# Single swaps in an antibody against a DUF3291 protein

The target is a DUF3291 domain-containing protein from Candidatus Pelagibacteraceae: MYISITGLKTLNFLSEVKFWWYAIPSFRAAQKANGNVFCETKIAGNYKHTLTAWKSKNDMLEYIHNKVHAKAMINFRTIATGSTFGFESEKIPSWDEAINLWKKNYKEY

The starting antibody Fv, with its heavy and light chains each numbered sequentially: VH: QVQLQQPGAELVMPGASVKLSCKASGYNFLFQVAHWVKQRPGEGLEWIGEIIPINDETNDNQKFKGKATLTVDKSSSTAYMQLSSLTSEDSAVYYCARTNGYYGSTNVFDYWGQGTSVTVSS VL: DIQMTQSPSSLSASLGGKVTITCKASQDIDYKVAWYQHKPGKGPRLLIHYASRLHPGIPSRFSGSGSGRDYSFSISNLEPVDIATYYCLQTVDPYTFGAGTKLELK

Predicted starting complex, target first:
């Protein structure tokens, strides 16, 4: 099972509306994606986190290349900063574990 | 408190249209997906379709193509479903529901309206 | 569409007992099943999601299990308030419900 943890922070208040315009359809696409077995969000501090679990890394990669997600990623570059971290696991981490792993492995996006 | 308010009943004529409402409160309507579900008397539940309020994007069950049209009014946090060309087959209870955004899979209906009973007079 | 074959169609059981309801999907659904309680005059109530996860506020006497195509839902320590119709729902698009199981107490 492949786990993906994303955290995004919008650059300013005016970027929030644009963020949600693209983020909500992208999240909905993840919920429906082939091989997705878990999909949750959480806001922690200034970061909007997404935690997803997939049957395989290939299933997640197919979602990432989806038109809806690709469109969201292009627009996020102008309105947000953040990082994504992925790994293999037998279990879906708790939110505390996920955020700690994400912080430890942060790479500017 | 999350609530989805629906009128209790609608009596309509064959061949007419009806527009059913579902007023949301207690959550950010733009952030959750709204759904509609049909239940005929003595039968099970059948999913009609969904709408994303922030961008009006819909995904409909093909069985209801041309029958059901989903819309929202963002300012009043209200989802609508219009049923067209009504027949006795459309006599049912119609529920609105939302997709859960907080825990586990967010692709489940965690809150439902009480349903609107639509009766198409014969 | 993915078909959900729910059984039995009805159950009769004693207070304090245990019942089990099953749903079989026409294809592998990767734990994407929810269980609902439906009482007349009310909207359905979510009990279990992702095959085995208890929805917040739902008593632990409700449980779910299964994988692949085969899923089960159980109620332990039956109470009078458990009289209802129970549905499984697969959440792969398009969504489909099982036909329902009507629970009665003896």
């Amino acid at each position: 099972m492949y786990i993906s943890i994303t955290g995004l922070k919008t650059l300013n208040f005016l970027s929030e509306v644009k963020f949600w315009w693209y983020a909500i359809p992208s999240f909905r696409a993840a919920q429906k994606a082939n091989g997705n077995v878990f999909c949750e969000t959480k806001i922690a501090g200034n970061y909007k986190h997404t935690l997803t679990a997939w049957k395989s890394k290939n299933d997640m990669l197919e979602y990432i290349h989806n038109k809806v997600h690709a469109k969201a990623m292009i627009n996020f570059r102008t309105i947000a900063t953040g990082s994504t971290f992925g790994f293999e696991s037998e279990k879906i981490p708790s939110w505390d574990e996920a955020i700690n792993l994400w912080k430890k492995n942060y790479k500017e996006y | 408190q999350v609530q989805l308010q629906q009128p209790g009943a609608e009596l309509v004529m064959p061949g007419a249209s009806v527009k059913l409402s579902c007023k949301a409160s207690g959550y950010n309507f733009l952030f959750q997906v709204a759904h509609w579900v049909k239940q005929r008397p003595g039968e099970g539940l059948e999913w009609i379709g969904e709408i994303i309020p922030i961008n009006d994007e819909t995904n409909d069950n093909q069985k209801f193509k041309g029958k059901a049209t989903l819309t929202v009014d963002k300012s009043s946090s209200t989802a609508y479903m219009q049923l067209s060309s009504l027949t006795s087959e459309d006599s049912a209870v119609y529920y609105c529901a939302r997709t859960n955004g907080y825990y586990g899979s967010t692709n489940v209906f965690d809150y439902w309206g009480q349903g609107t009973s639509v009766t198409v007079s014969s | 569409d993915i078909q959900m074959t729910q059984s039995p169609s009805s159950l009769s059981a004693s207070l304090g007992g245990k019942v089990t309801i099953t749903c079989k999907a026409s294809q592998d659904i990767d734990y994407k099943v929810a269980w609902y309680q439906h009482k007349p005059g009310k909207g359905p109530r979510l009990l279990i999601h992702y095959a085995s996860r208890l929805h917040p506020g739902i008593p632990s006497r409700f449980s779910g299990s299964g994988s692949g195509r085969d899923y089960s839902f159980s109620i332990s320590n039956l109470e009078p308030v458990d009289i209802a119709t129970y549905y499984c729902l697969q959440t792969v698009d398009p969504y489909t419900f099982g036909a329902g199981t009507k629970l009665e107490l003896k």

Every structure here, and every gain, loss or tie in binding, was computed rather than measured.

Round 1. Heavy N55->M, in CDR-H2, was predicted to bind about as well as the starting design. Asparagine had rested against target W21, and the longer methionine reached along the same helix to P25. Elsewhere, some contacts formed while others disappeared, including a salt bridge from heavy E50 to target K32. The extra reach brought no net benefit, and the starting design remained the lead.

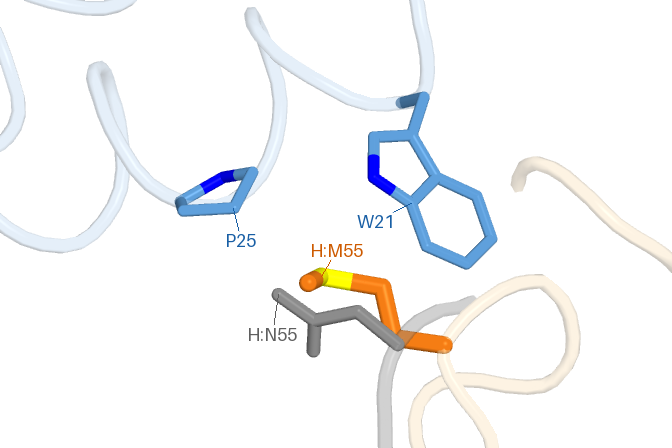
Heavy N55->M, with the old side chain in gray, the new one in orange and target W21 and P25 in blue. Each close-up shows one of several predicted models, with close polar atoms joined by dashes; the text follows the consensus of the predictions, so the two can differ.

Round 2. Next came heavy I54->L, and the resulting antibody was expected to bind as tightly as the current lead. Both side chains lay against target W20 and W21. These tryptophans apparently accepted either branching pattern in a hydrophobic partner of this size. Isoleucine stayed.

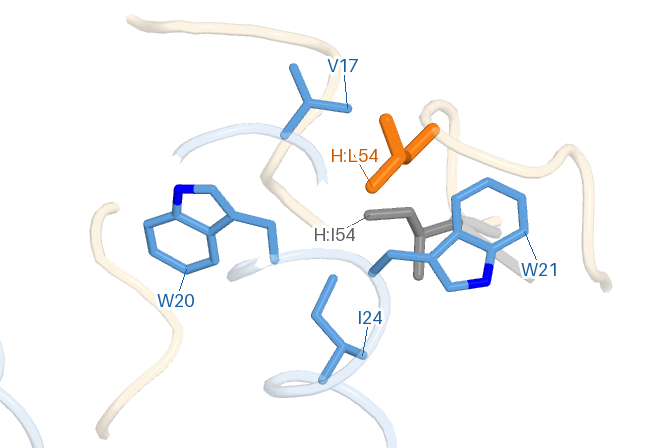
Heavy I54->L beside target V17, W20, W21 and I24.

Round 3. Carrying light D28->S, the antibody was modelled to bind like the current lead. The CDR-L1 aspartate had only grazed target K55, and serine made no lasting contact. Removing the negative charge probably cost little because the salt bridge to that lysine came from light D30. The swap was not kept.

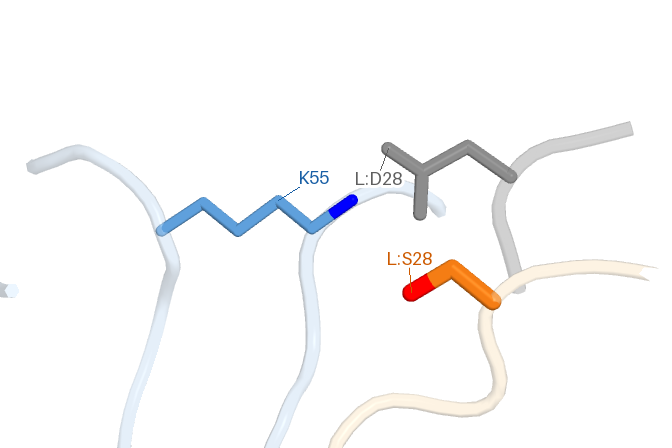
Light D28->S near target K55.

Round 4. Under heavy G101->A, the predicted interface became stronger. This CDR-H3 glycine had just brushed target T41, whereas alanine also came lightly against W20, I24 and F27. Nearby, heavy Y102 gained contact with target I43. The added methyl group may have begun to fill a hydrophobic gap, and alanine's more restricted backbone may have steadied the loop. This design became the current lead.

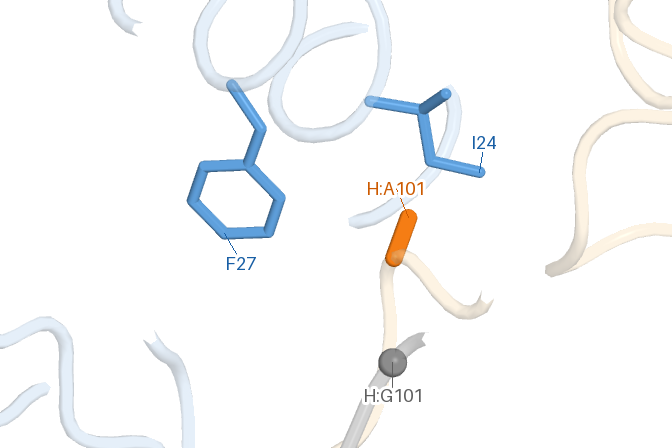
Heavy G101->A with target I24 and F27, the old binder overlaid on the new pose.

Round 5. When heavy Y102->H was introduced, the prediction was a large loss of binding. Tyrosine had lain against target W20 and I43. Histidine instead sat against F27 and T41, forming a hydrogen bond with the threonine. Heavy T106, light K32 and light Y50 also lost hydrogen bonds to target Q31 or C39. The smaller, more polar ring seemed a poor substitute on this hydrophobic surface, despite its new bond, and tyrosine was retained.

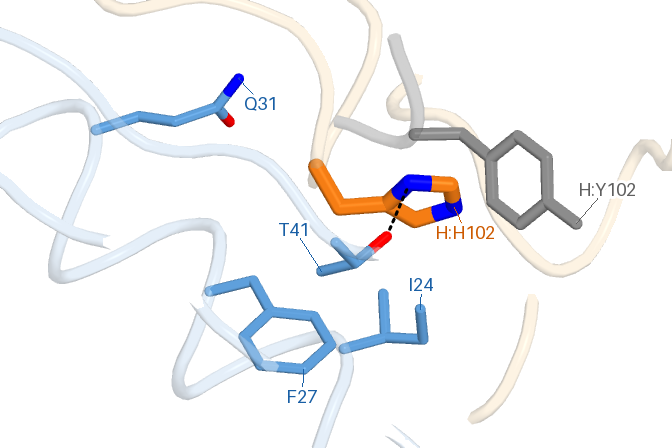
Heavy Y102->H with target I24, F27, Q31 and T41, the old binder overlaid on the new pose.

Round 6. Heavy N55->Y came out as probably looser than the current lead. Tyrosine extended the contact from target W21 to I24 and P25 and hydrogen-bonded to the W21 backbone. However, heavy I52 lost its contact with target I24, while hydrogen bonds from heavy T106 to target Q31 and light Y95 to target R28 disappeared. Accommodating the bulky ring may have disturbed the wider fit, and the swap was dropped.

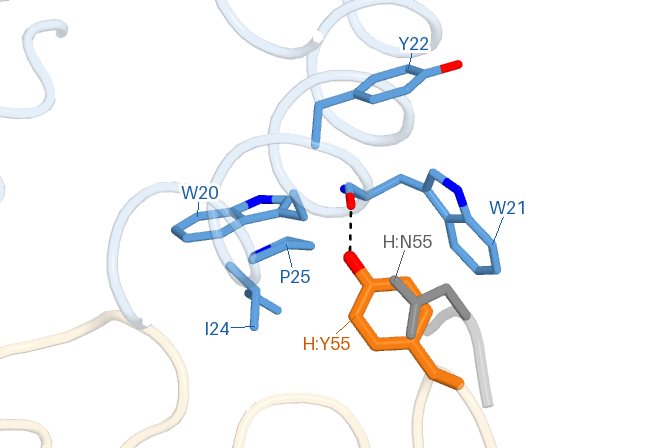
Heavy N55->Y beside target W20, W21, Y22, I24 and P25.

Round 7. The next swap was light K32->L, which gave a far weaker predicted binder. This CDR-L1 lysine had hydrogen-bonded to the backbones of target Q31 and N36 and to the N36 side chain, while lying against N36 and V37. With leucine, the complex could not be modelled reliably. Leucine is shorter and lacks an amino group, so the loss of that polar anchor was a plausible cause. The lead was unchanged.

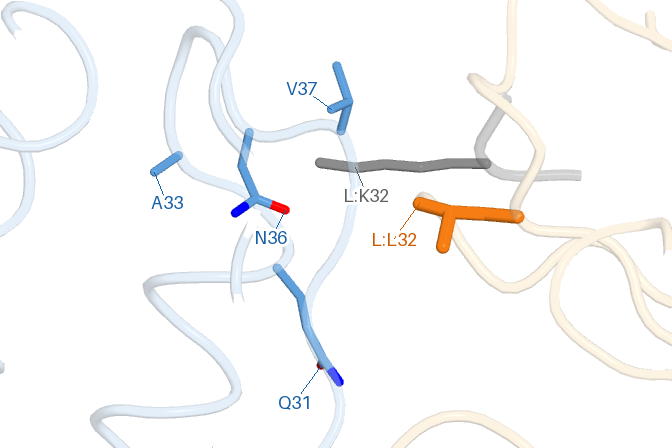
Light K32->L with target Q31, A33, N36 and V37.

Round 8. Carrying heavy G104->R, the antibody was predicted to bind much worse than the current lead. The CDR-H3 glycine had formed a backbone-to-backbone hydrogen bond with T41 on a target strand. Arginine only skimmed target E40 and T41, forming no salt bridge with the glutamate, and heavy T106 and light K32 lost hydrogen bonds to target Q31. Glycine, which was kept, probably allowed a close approach or backbone shape that arginine could not.

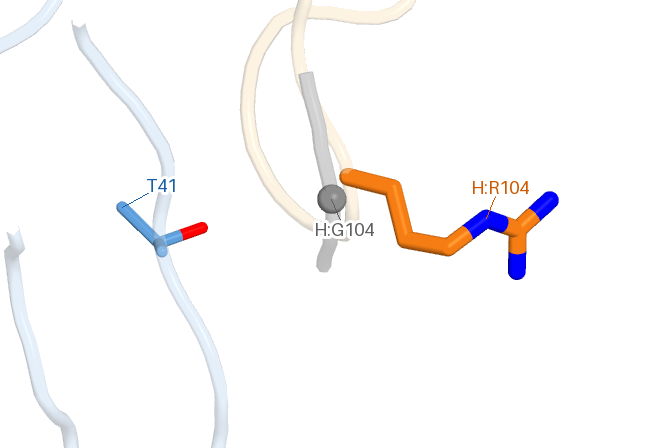
Heavy G104->R next to target T41.

Round 9. With heavy N55->L, the modelled interface became weaker. Like methionine in round 1, leucine touched target P25 as well as W21, and light Y95 lost its hydrogen bond to target R28. Since methionine had been neutral, though in a different lead, these contacts did not explain the decline. Asparagine stayed.

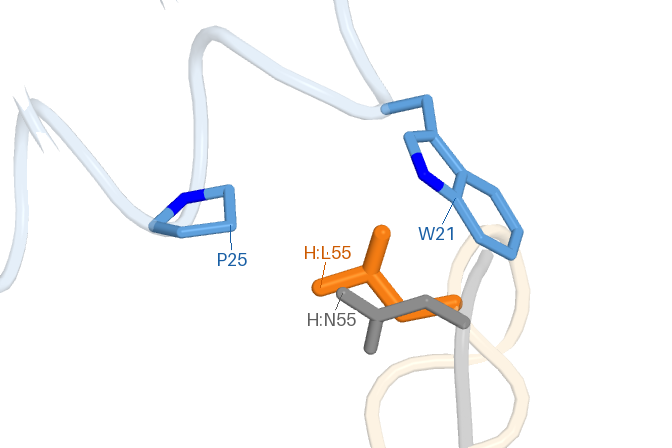
Heavy N55->L beside target W21 and P25.

Round 10. Once light Y95->L was introduced, the computed verdict was impaired binding. The CDR-L3 tyrosine had hydrogen-bonded to target R28, while leucine had no consistent partner on the target. The antibody also settled into a different position, and heavy Y102 lost contact with target W20 and I43. The aromatic ring may therefore have helped to support the binding arrangement, beyond supplying a hydroxyl group. The swap was discarded.

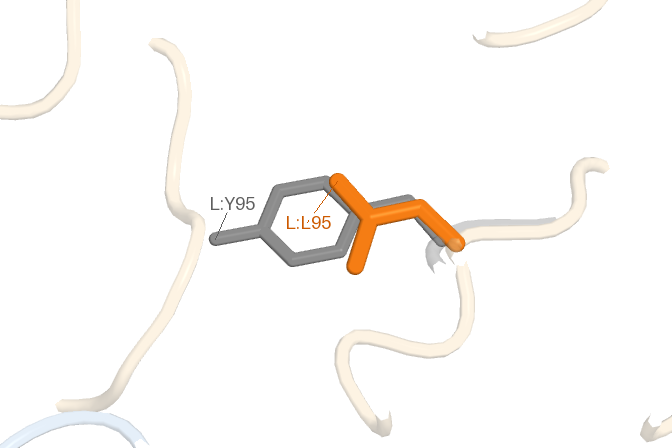
Light Y95->L, with the old binder overlaid on the new pose and no target residue near enough to draw.

Round 11. Light D93->Y was flagged as probably looser than the current lead. Both residues lay against target K32, but tyrosine removed a negative charge from beside that lysine. Although heavy N59 gained a hydrogen bond to the same lysine, heavy T106, light K32 and light Y50 lost theirs to target Q31 or C39. Lost charge pairing and added bulk could both have contributed, and this CDR-L3 aspartate was retained.

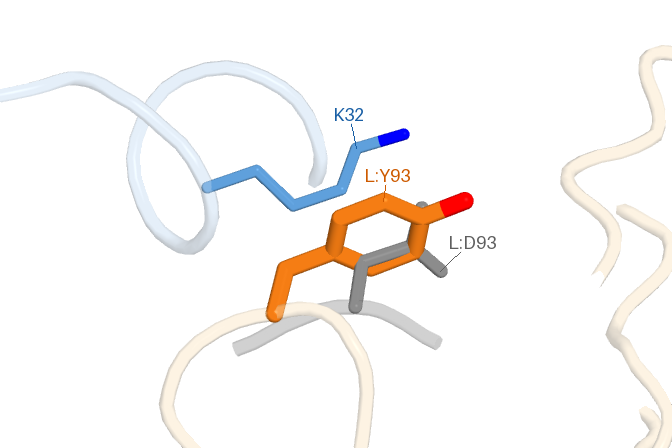
Light D93->Y beside target K32.

Round 12. The swap evaluated next was heavy Y103->Q, and it yielded a tighter predicted binder. Tyrosine had made only glancing contact with target T41, whereas the glutamine's backbone hydrogen-bonded to it. Heavy G104 gained a further bond to T41, and heavy T106 settled against target C39 and hydrogen-bonded to its backbone. Replacing the ring probably let CDR-H3 lie more closely along the strand, since the gains did not come from glutamine's own side chain. This became the current lead, with heavy A101 carried forward.

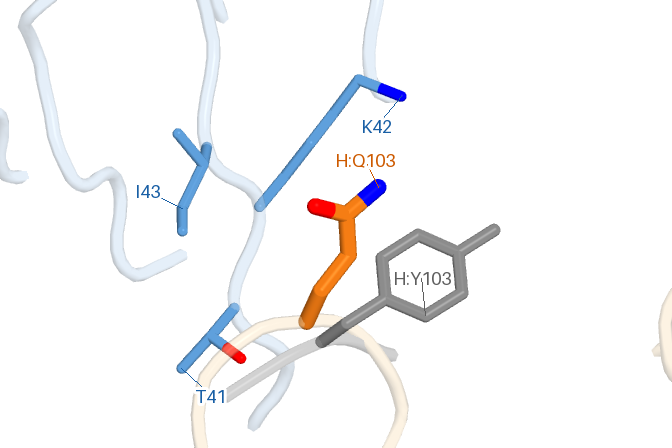
Heavy Y103->Q beside target T41, K42 and I43.

Round 13. Carrying heavy E50->D, the antibody was expected to bind better than the current lead. The shorter CDR-H2 acid preserved the salt bridge to target R28. Heavy I52 gained contact with that arginine and light K32 with target N36, while heavy T106 and light Y95 lost hydrogen bonds to R28. Aspartate may have held the arginine in a more favorable position, and the Y95 bond itself appeared dispensable. The new lead combined heavy D50, A101 and Q103.

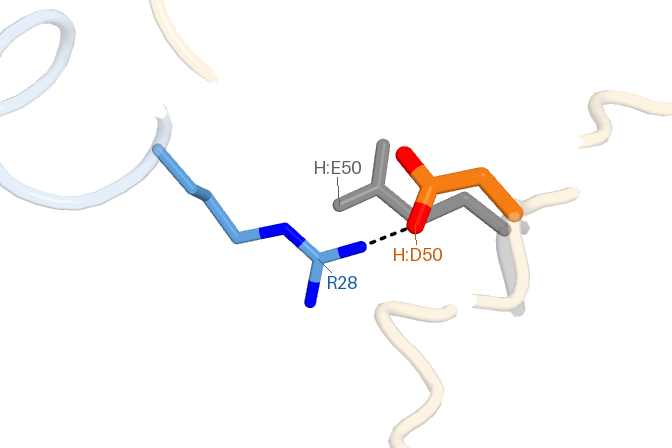
Heavy E50->D with target R28.

Round 14. Under light Y31->F, the predicted interface became neither stronger nor weaker. Either ring at this CDR-L1 position made only marginal contact with target V37. The tyrosine hydroxyl had no bond to the target to lose, which probably explained the tie. The lead stayed as it was.

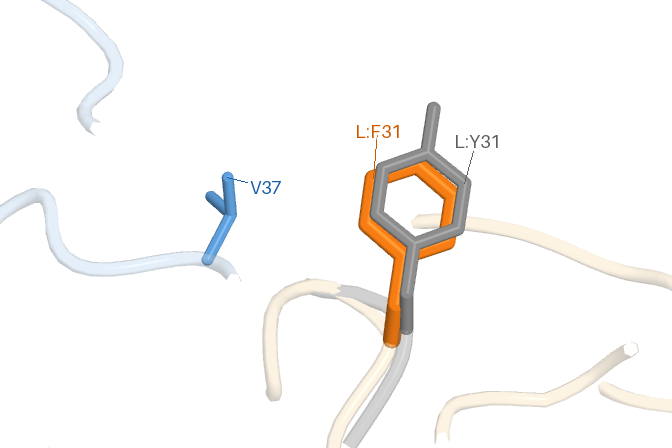
Light Y31->F near target V37.

Round 15. When heavy N55->T was introduced, predicted binding was essentially unchanged. Threonine, small and polar like asparagine, kept the contact with target W21, although light K32 no longer lay against target N36. Taken together, the swaps at heavy position 55 suggested that touching W21 was enough, since none that reached P25 had helped. Asparagine remained.

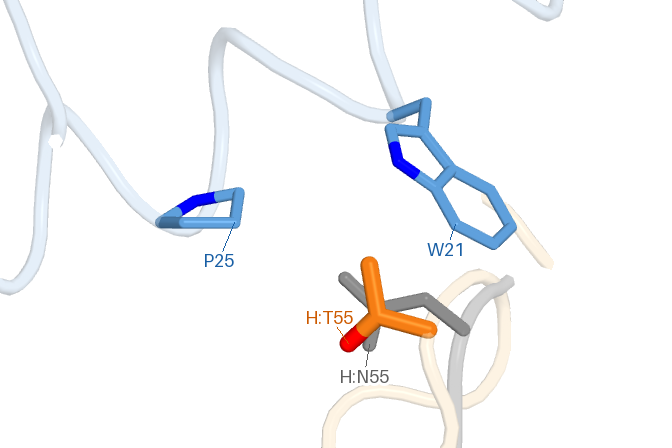
Heavy N55->T beside target W21 and P25.

Round 16. Heavy G104->R, now tried in the updated lead, came out as probably looser. Again the backbone hydrogen bond to target T41 gave way to faint contacts with E40 and T41. Heavy T106 lost its close fit and backbone pairing with target C39, and heavy A101 lost contact with target I24. The penalty was less severe than in round 8, but it again suggested that arginine kept the loop from seating against the strand. Glycine stayed.

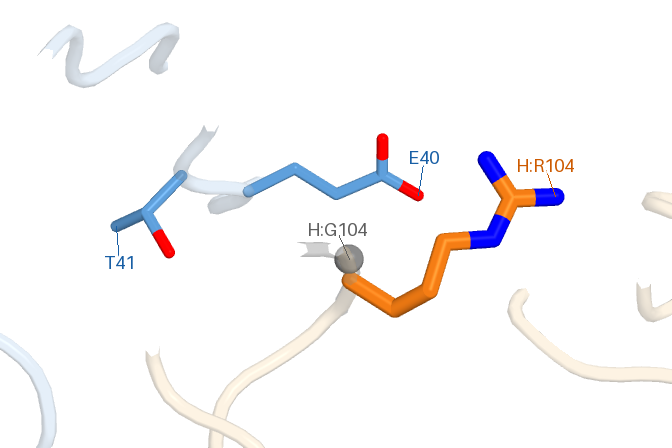
Heavy G104->R next to target E40 and T41.

Round 17. Next was heavy D50->G, and the resulting antibody was predicted to bind far more weakly. Glycine removed the carboxylate that had paired with target R28, and no dependable binding arrangement emerged. Glutamate and aspartate had both supported the complex, so an acid here seemed central, although glycine could also have left a cavity or loosened the local structure. Aspartate was kept.

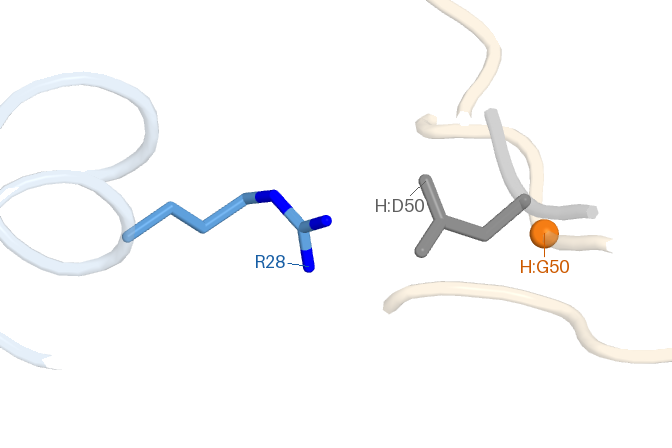
Heavy D50->G with target R28.

Round 18. Carrying light K32->P, the antibody was modelled to bind worse than the current lead. Proline kept no stable target contact, giving up lysine's hydrogen bonds to target Q31 and N36 and its fit against N36 and V37. Like leucine, it had neither the length nor the side-chain donor to take over that role. The swap was rejected.

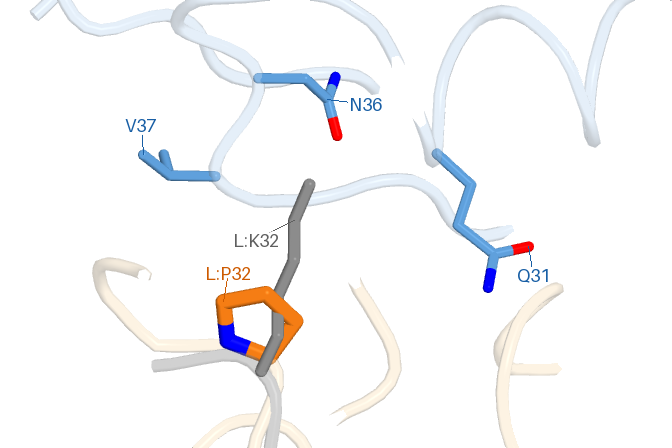
Light K32->P with target Q31, N36 and V37.

The best design overall was the lead from round 13, carrying heavy E50->D, G101->A and Y103->Q. It was predicted to bind far better than the start, with a confidently modelled interface.

Its sequence: VH: QVQLQQPGAELVMPGASVKLSCKASGYNFLFQVAHWVKQRPGEGLEWIGDIIPINDETNDNQKFKGKATLTVDKSSSTAYMQLSSLTSEDSAVYYCARTNAYQGSTNVFDYWGQGTSVTVSS VL: DIQMTQSPSSLSASLGGKVTITCKASQDIDYKVAWYQHKPGKGPRLLIHYASRLHPGIPSRFSGSGSGRDYSFSISNLEPVDIATYYCLQTVDPYTFGAGTKLELK

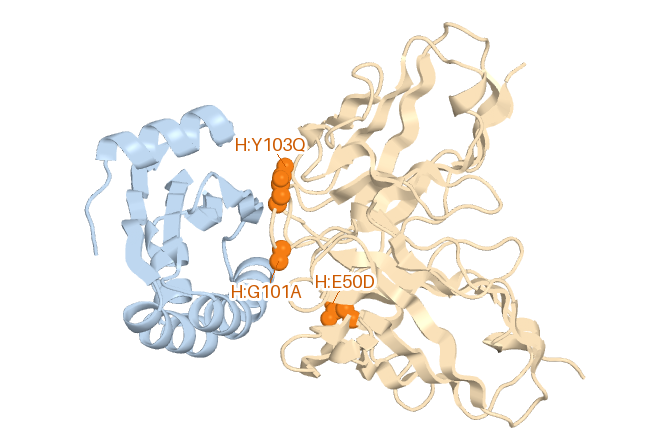
The final complex, with the target in pale blue, the antibody in pale orange and the side chains changed from the start as orange spheres.

On the target's helix, the predictions favored an acid facing R28, with aspartate preferred to glutamate at heavy position 50; heavy E57 also paired with this arginine in the final model. The hydrophobic surface around target W20, W21, I24, F27 and I43 was covered by heavy F31, I52, I54, A101 and Y102. Alanine was preferred to glycine at heavy 101 and tyrosine to histidine at heavy 102, while leucine could stand in at heavy 54.

Along the target strand from C39 to T41, the predictions favored close backbone hydrogen bonding by CDR-H3, with glutamine at heavy 103, glycine at heavy 104 and heavy T106 against C39. In the light chain, they favored a long hydrogen-bond donor, K32, reaching target Q31 and N36, along with an acid, D93, beside target K32, and the tyrosine at position 95.

The changes to avoid, by these predictions, were removing the heavy 50 acid or the light 32 lysine, placing arginine at heavy 104, and putting tyrosine or leucine at heavy 55. The peripheral swaps at light 28 and 31 made little difference. Overall, the predictions favored modest changes that appeared to settle the existing loops against the target over larger side chains that simply touched more of it.